# Antibody Fv designs against a bacterial tetratricopeptide repeat protein

Target, a bacterial tetratricopeptide repeat protein: MSEGEPLCQVGPCVSRTLGLLSHTMGNLDQAVKHFENALAFCRPAGFRPELAWTCCDYAETLRERDGEGDRAKAISLLDESLAISSELGMRP

Starting Fv, numbered sequentially along each chain: VH: QVQLLESGGGLVQPGGSLRLSCAASGFTSNYDVSSWVRQAPGKGLEWVSGIYGDGESIYYADSVKGRFTISRDNSKNTLYLQMNSLRAEDTAVYYCARLTIDYFDDRITMYWGQGTLVTVSS VL: QSVLTQPPSASGTPGQRVTISCSGSSSNIGRNSVSWYQQLPGTAPKLLIYKNDERHSGVPDRFSGSKSGTSASLAISGLQSEDEADYYCSARDSSIKISVFGGGTKLTVL

Co-folded model of the target and the binder:
Amino acid sequence: MSEGEPLCQVGPCVSRTLGLLSHTMGNLDQAVKHFENALAFCRPAGFRPELAWTCCDYAETLRERDGEGDRAKAISLLDESLAISSELGMRP
Amino acid sequence: QVQLLESGGGLVQPGGSLRLSCAASGFTSNYDVSSWVRQAPGKGLEWVSGIYGDGESIYYADSVKGRFTISRDNSKNTLYLQMNSLRAEDTAVYYCARLTIDYFDDRITMYWGQGTLVTVSS
Amino acid sequence: QSVLTQPPSASGTPGQRVTISCSGSSSNIGRNSVSWYQQLPGTAPKLLIYKNDERHSGVPDRFSGSKSGTSASLAISGLQSEDEADYYCSARDSSIKISVFGGGTKLTVL
């Protein structure tokens, strides 16, 4: 573990990071799996900023993959992200 | 200031083995994608293998499956490529590459080593 | 031949806009992100573009990427002599389950 680095040491941080890396490398199905893992942690735990970030990143992956049901899910995720971001004063 | 330093290249006979290492220095996350990319003399680039920072997702080019093994040691910040049953067509410069993402601003950075030459010749 | 097809060469004069094409299929470019790499003579490659059109840090905005259907394009506006290099597209192919590079394009600046 590197000294001095905040927060990216916990499970949902790891899962979101792996999702972003998978998407950047073009493996969209793997990215979806990692983002689902991050959501499964963030929603019950109430990690509101991380939940909003994850929803936004996940929606971007789904729009690019554009499989059956992906557009509808991406819209739902973006709505969730915007709601959280507005509540917290974040800009998505 | 992440730097990637490859080592372990050299001359080897067909059927032989080599182990390449790529040591990373500098402060960085252990959650990344690390890859080996090779380039035969005068030829284009080829993805050889990659491994994600969780150690779970690994990929190989079909041309090396069963002969090459990628691994990483996160405690030493080092990537390895064990190359067995080497063939003349494995002759190439082997680069390591590391893709990282800043968690807070999603900025990606890709780092490359200088390459290490592997020559497979009788 | 490469799964992703690029012209083997391209050229332009300083100040011109040039484009380099990358042709693939529905199993790669058609469903997965495209990246572009630059390789100057005698050096390691470097990432220029990822996620189809996002510039890597430090890459000038005269470099741009785009994707349409099963094809991608790298455009370089305001061509400069230091842009003379080999350029590679890359995308994951879902049927063979690994990323592939195009065959490369040697750009000459006249």

All structures were modeled, and every effect on binding is a prediction rather than a measurement.

## 1. VH Val33Pro and VH Ile108Ser

This design was predicted to bind far more weakly than the starting Fv. Val33, in CDR-H1, had rested against target Leu21 and Met25, while Ile108, in CDR-H3, had grazed target Thr24. No reliable complex emerged, so the new contacts were unknown, and the start remained the working design.

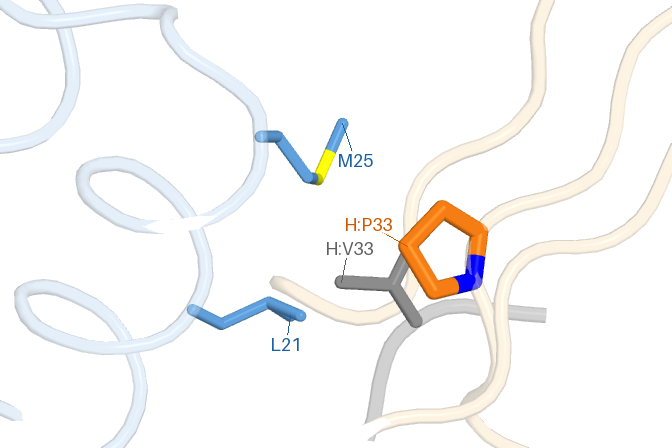
VH Val33Pro near target Leu21 and Met25, with the old side chain gray, the new one orange and target residues blue. Only one of the repeated predictions is pictured each time, with dashes for its possible hydrogen bonds; the text goes by what most predictions agree on, which may be fewer bonds.

## 2. VH Asp106Asn and VL Asn32Gly

The pair was predicted to boost binding greatly and entered the working design. In CDR-H3, Asp106 had formed a salt bridge with target Arg16 but lay near the like-charged target Asp57. Neutral Asn hydrogen-bonded to both and kept the contact with target Leu20, plausibly relieving repulsion. Position 32, in CDR-L1, stayed peripheral, though its share of the gain was not isolated.

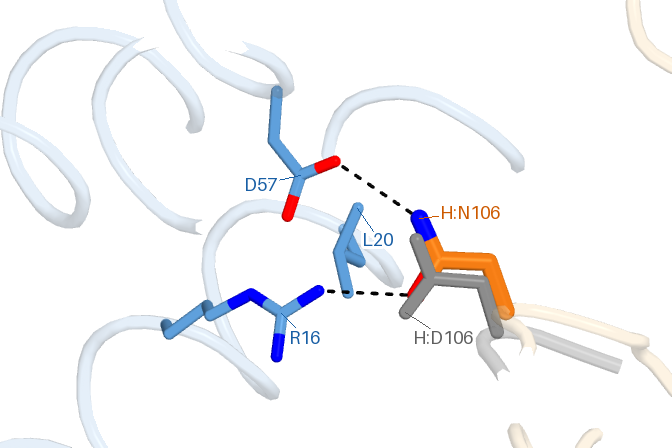
VH Asp106Asn with target Arg16, Leu20 and Asp57.

## 3. VH Val33Asp and VL Ser35Gly

These substitutions underperformed severely in silico and were dropped. The model gave no dependable pose. Burying a carboxylate where Val33 had met hydrophobic target Leu21 and Met25 was probably costly, although removing the CDR-L1 Ser35 side chain, which had brushed target Thr24, may also have mattered.

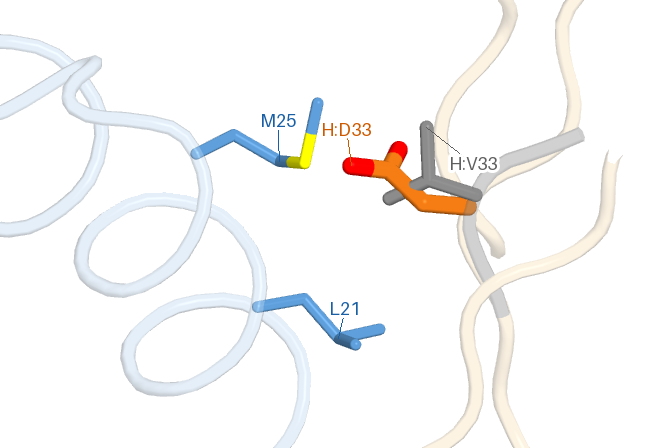
VH Val33Asp near target Leu21 and Met25.

## 4. VH Val33Tyr and VL Ser99Arg

Predicted to bind more tightly, this became the working design. Tyr33 gave up target Leu21 but kept Met25. In CDR-L3, Ser99 had only skimmed that methionine, whereas the longer Arg lay against it and hydrogen-bonded to its backbone. VH Tyr59 also gained hydrogen bonds to target Asn27 and Gln30. Together these changes may have outweighed the lost salt bridges from VL Arg31 and Lys67 to target Asp29 and Glu64.

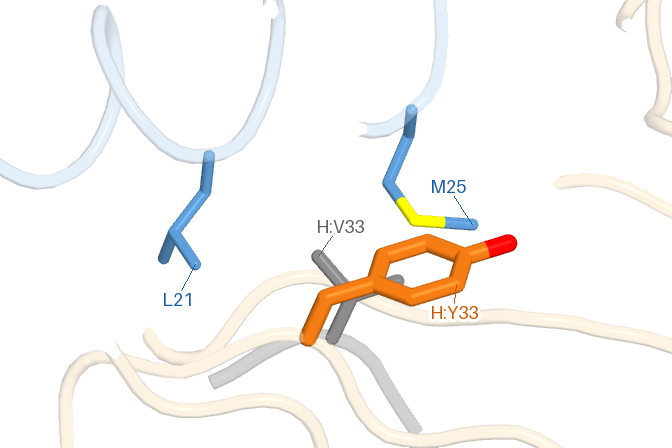
VH Val33Tyr with target Leu21 and Met25.

## 5. VH Asn30Asp and VL Gly32Arg

The combination was predicted to diminish binding and was not kept. VH position 30 made no lasting contact in either form. VL Arg32 reached target Gly26 and Leu28, hydrogen-bonding to the Gly26 backbone. However, hydrogen bonds from VL Ser33 to the target His23 backbone and from VL Asn52 to target Glu64 disappeared, suggesting that the added bulk disturbed its neighbors.

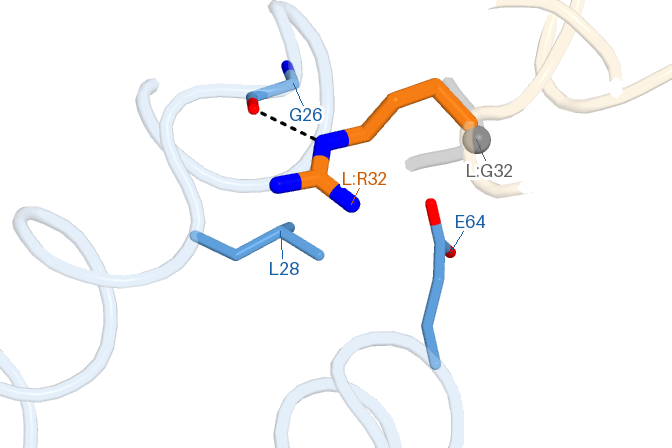
VL Gly32Arg with target Gly26, Leu28 and Glu64.

## 6. VH Leu99Arg and VL Ser33Trp

Predicted binding fell steeply, leaving the working design unchanged. Leu99, in CDR-H3, had nestled against target Leu21, Thr24 and Met25, and Ser33 had hydrogen-bonded to target His23 and Glu64. With no trustworthy pose, the cause remained uncertain: either a charge in the hydrophobic patch or a large ring at a small polar site could have been disruptive.

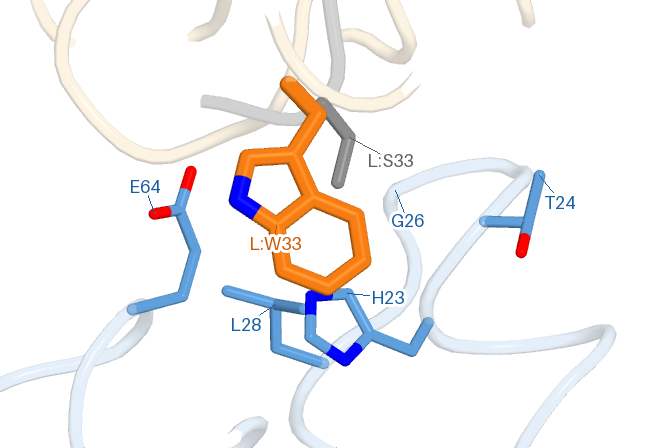
VL Ser33Trp laid onto the earlier pose, with target His23, Thr24, Gly26, Leu28 and Glu64.

## 7. VH Leu99Pro and VH Thr100Tyr

This design underperformed by a wide margin in silico and was discarded. Pro99 kept target Leu21 and Met25 but lost Thr24, and Tyr100, replacing a residue with no stable contact, only grazed target Leu21. The Fv shifted, taking VH Tyr52 off target Leu18 and Leu21. Proline's constrained backbone may have reshaped the base of CDR-H3.

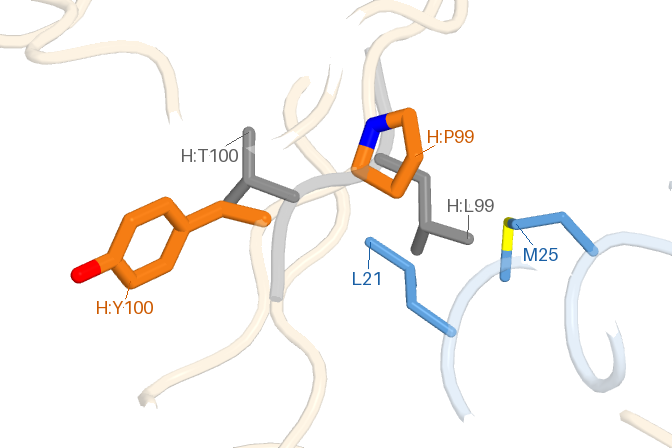
VH Leu99Pro and Thr100Tyr with target Leu21 and Met25, the old binder laid onto the new pose.

## 8. VH Tyr33Ala and VH Tyr103Arg

The two substitutions were predicted to diminish binding sharply, and neither was retained. Ala33 still touched target Met25, though with less surface to offer. In CDR-H3, Tyr103 had contacted target Cys8, Cys13, Glu50 and Trp53, hydrogen-bonding to Glu50 and, through its backbone, to target Arg16. Arg103 kept the backbone bond and formed a salt bridge with Glu50, but lost Trp53 and brought positive charge near Arg16, a possible penalty.

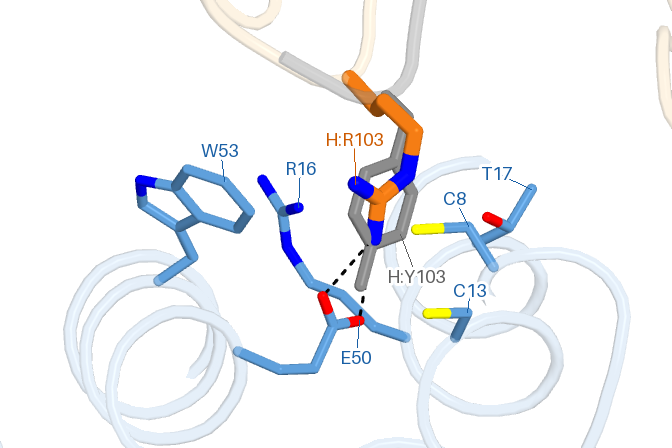
VH Tyr103Arg with target Cys8, Cys13, Arg16, Glu50 and Trp53.

## 9. VH Tyr52Val and VH Tyr103Leu

This variant was predicted to bind much more weakly and was set aside. The CDR-H2 Tyr52 ring had covered target Leu18, Leu21 and Ser22, whereas Val scarcely reached Leu18. Leu103 kept the backbone bond to target Arg16 but exchanged tyrosine's other partners for target Thr17. Reduced packing at both sites was a likely explanation.

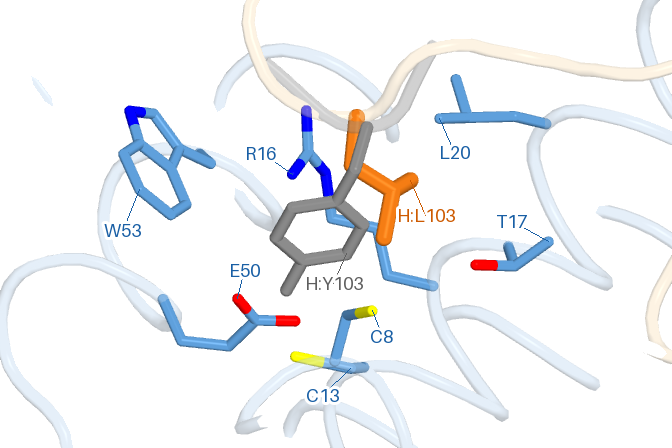
VH Tyr103Leu with target Cys8, Cys13, Arg16, Thr17, Glu50 and Trp53.

## 10. VH Leu99Phe and VL Arg92Lys

The pair underperformed in silico and was not adopted. Phe99 retained only target Met25, losing Leu21 and Thr24, which suggested that shape mattered here as well as hydrophobicity. In CDR-L3, Arg92 had lain against target Gly26 and Asn27; Lys stayed on Gly26 and hydrogen-bonded to Asn27, while VH Tyr59 lost its own bond to that residue.

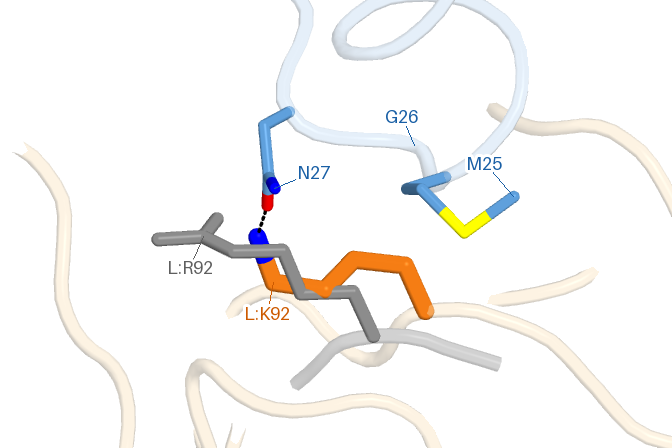
VL Arg92Lys with target Met25, Gly26 and Asn27.

## 11. VH Tyr59Lys and VH Asn106Trp

A large predicted loss of binding kept these out of the working design. Lys59, in CDR-H2, made no persistent contact, forfeiting tyrosine's hydrogen bonds to target Asn27 and Gln30. Trp106 leaned on target Arg16 and Leu20 without asparagine's bonds to Arg16 and Asp57, and VH Tyr103 lost its bonds to target Arg16 and Glu50. The cost could not be divided between the two substitutions.

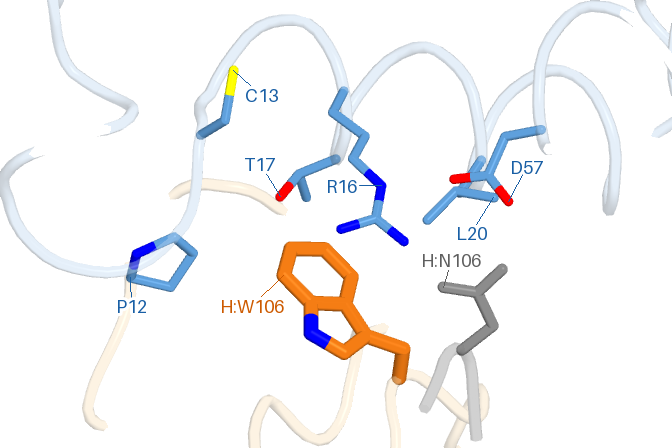
VH Asn106Trp with target Arg16, Leu20 and Asp57.

## 12. VH Asn106Gly and VH Ile108Lys

This design was predicted to bind far more weakly and was dropped. Lacking a side chain, Gly106 lost target Arg16, Leu20 and Asp57, and may have loosened CDR-H3. Lys108 preserved isoleucine's contact with target Thr24, but hydrogen bonds from VL Ser33 and Asn52 to target His23 and Glu64 vanished.

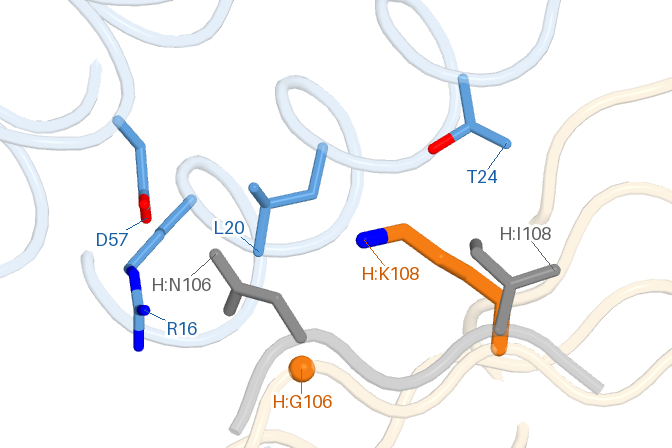
VH Asn106Gly and Ile108Lys with target Arg16, Leu20, Thr24 and Asp57.

## 13. VH Asn106Gly and VL Arg92Thr

In silico, this combination underperformed heavily, so the working design stood. Gly106 again made no sustained contact. Thr92 kept target Gly26 and hydrogen-bonded to the target Met25 backbone, but lost Asn27. Two large losses sharing Gly106 pointed to a need for a side chain there, although neither design isolated it.

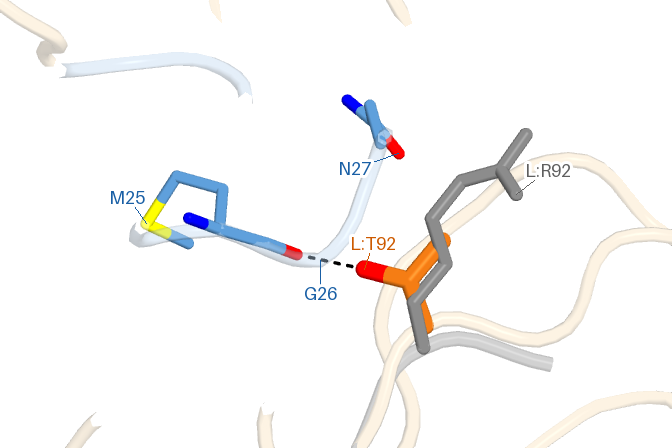
VL Arg92Thr with target Met25, Gly26 and Asn27.

## 14. VH Ile101Val and VH Tyr103Ile

These CDR-H3 substitutions were predicted to boost binding and joined the working design. Val101 kept target Leu20 and Leu21 and added Thr17. Ile103 gave up target Glu50 and Trp53, also met Thr17, and preserved the backbone bond to Arg16. Unlike Leu in design 9, it stayed against target Cys8 and Cys13. The two compact, branched side chains may have fitted more closely around the target helix.

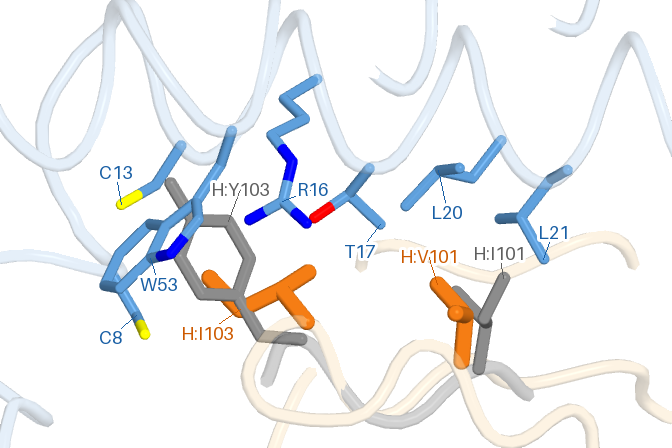
VH Ile101Val and Tyr103Ile with target Cys8, Cys13, Arg16, Thr17, Leu20 and Leu21.

## 15. VH Tyr52Asn and VH Ile108Phe

The pair was predicted to diminish binding greatly and was discarded. Asn52 left target Leu18, Leu21 and Ser22 and only brushed Gln30, while Phe108 moved from target Thr24 to Leu20 and Leu21. The whole pose shifted. As in design 9, losing the Tyr52 ring may have removed an anchor, though the bulkier Phe108 could also have displaced the Fv.

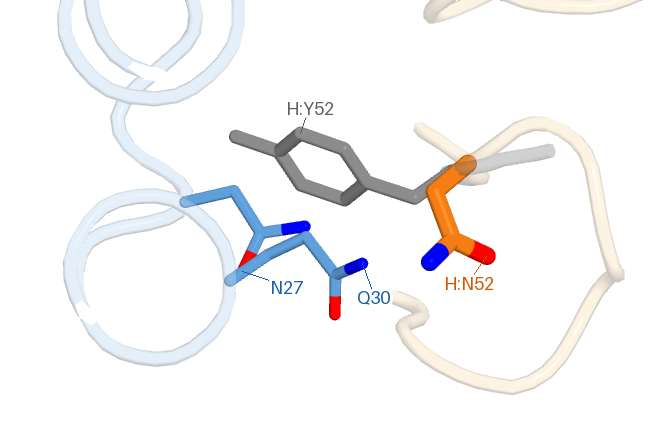
VH Tyr52Asn with target Asn27 and Gln30, the old binder laid onto the new pose.

## 16. VH Ile103Met and VH Asn106Trp

Predicted binding was essentially unchanged, and the working design was retained. Met103 kept only target Cys8, losing Cys13, Thr17 and the backbone bond to Arg16. Trp106 replaced asparagine's hydrogen bonds with packing against target Cys13, Arg16 and Leu20, perhaps compensating. Tryptophan was therefore tolerated in this setting, hinting that Tyr59Lys or the different CDR-H3 neighbors explained the loss in design 11.

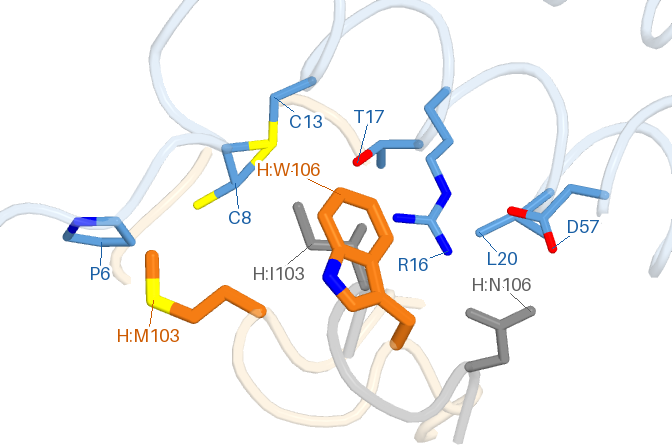
VH Ile103Met and Asn106Trp with target Cys8, Cys13, Arg16, Thr17, Leu20 and Asp57.

## The final design

Design 14 was the best overall, with a confidently modeled interface and far tighter predicted binding than the start. It carried VH Val33Tyr, Ile101Val, Tyr103Ile and Asp106Asn, plus VL Asn32Gly and Ser99Arg.

Final Fv: VH: QVQLLESGGGLVQPGGSLRLSCAASGFTSNYDYSSWVRQAPGKGLEWVSGIYGDGESIYYADSVKGRFTISRDNSKNTLYLQMNSLRAEDTAVYYCARLTVDIFDNRITMYWGQGTLVTVSS VL: QSVLTQPPSASGTPGQRVTISCSGSSSNIGRGSVSWYQQLPGTAPKLLIYKNDERHSGVPDRFSGSKSGTSASLAISGLQSEDEADYYCSARDSSIKIRVFGGGTKLTVL

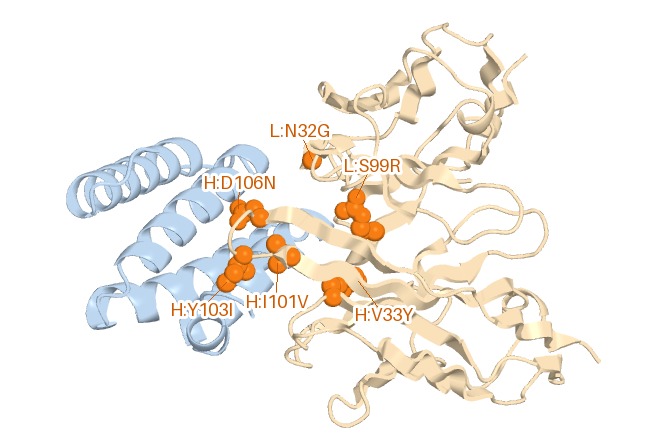
The final complex, with the target pale blue, the binder pale orange and side chains that differ from the start as orange spheres.

## What the predictions favor

Because substitutions came in pairs, these preferences are inferences. The predictions favored covering the target's helical face from Thr17 to Met25 with well-fitting hydrophobic and aromatic side chains: VH Tyr33, Tyr52, Leu99, Val101 and Ile108. At VH 103, they favored Ile against target Cys8 and Cys13, with its backbone bonded to target Arg16. Beside target Arg16 and Asp57, VH 106 did best as neutral, hydrogen-bonding Asn, with Trp tolerated in one setting.

Around that core, the favored polar partners were VH Tyr59 for target Asn27 and Gln30, VL Arg99 for the target Thr24 and Met25 backbone, and VL Ser33 and Asn52 around target His23 and Glu64. VL Arg92 covered target Gly26 and Asn27, and VL Lys51 paired with target Glu60.

The predictions argued against charge or proline in the hydrophobic core, any tested replacement of VH Leu99, smaller residues at VH 52, Asp or Gly at VH 106, and bulk at VL 32 or 33. New contacts were not enough when established ones were lost around them.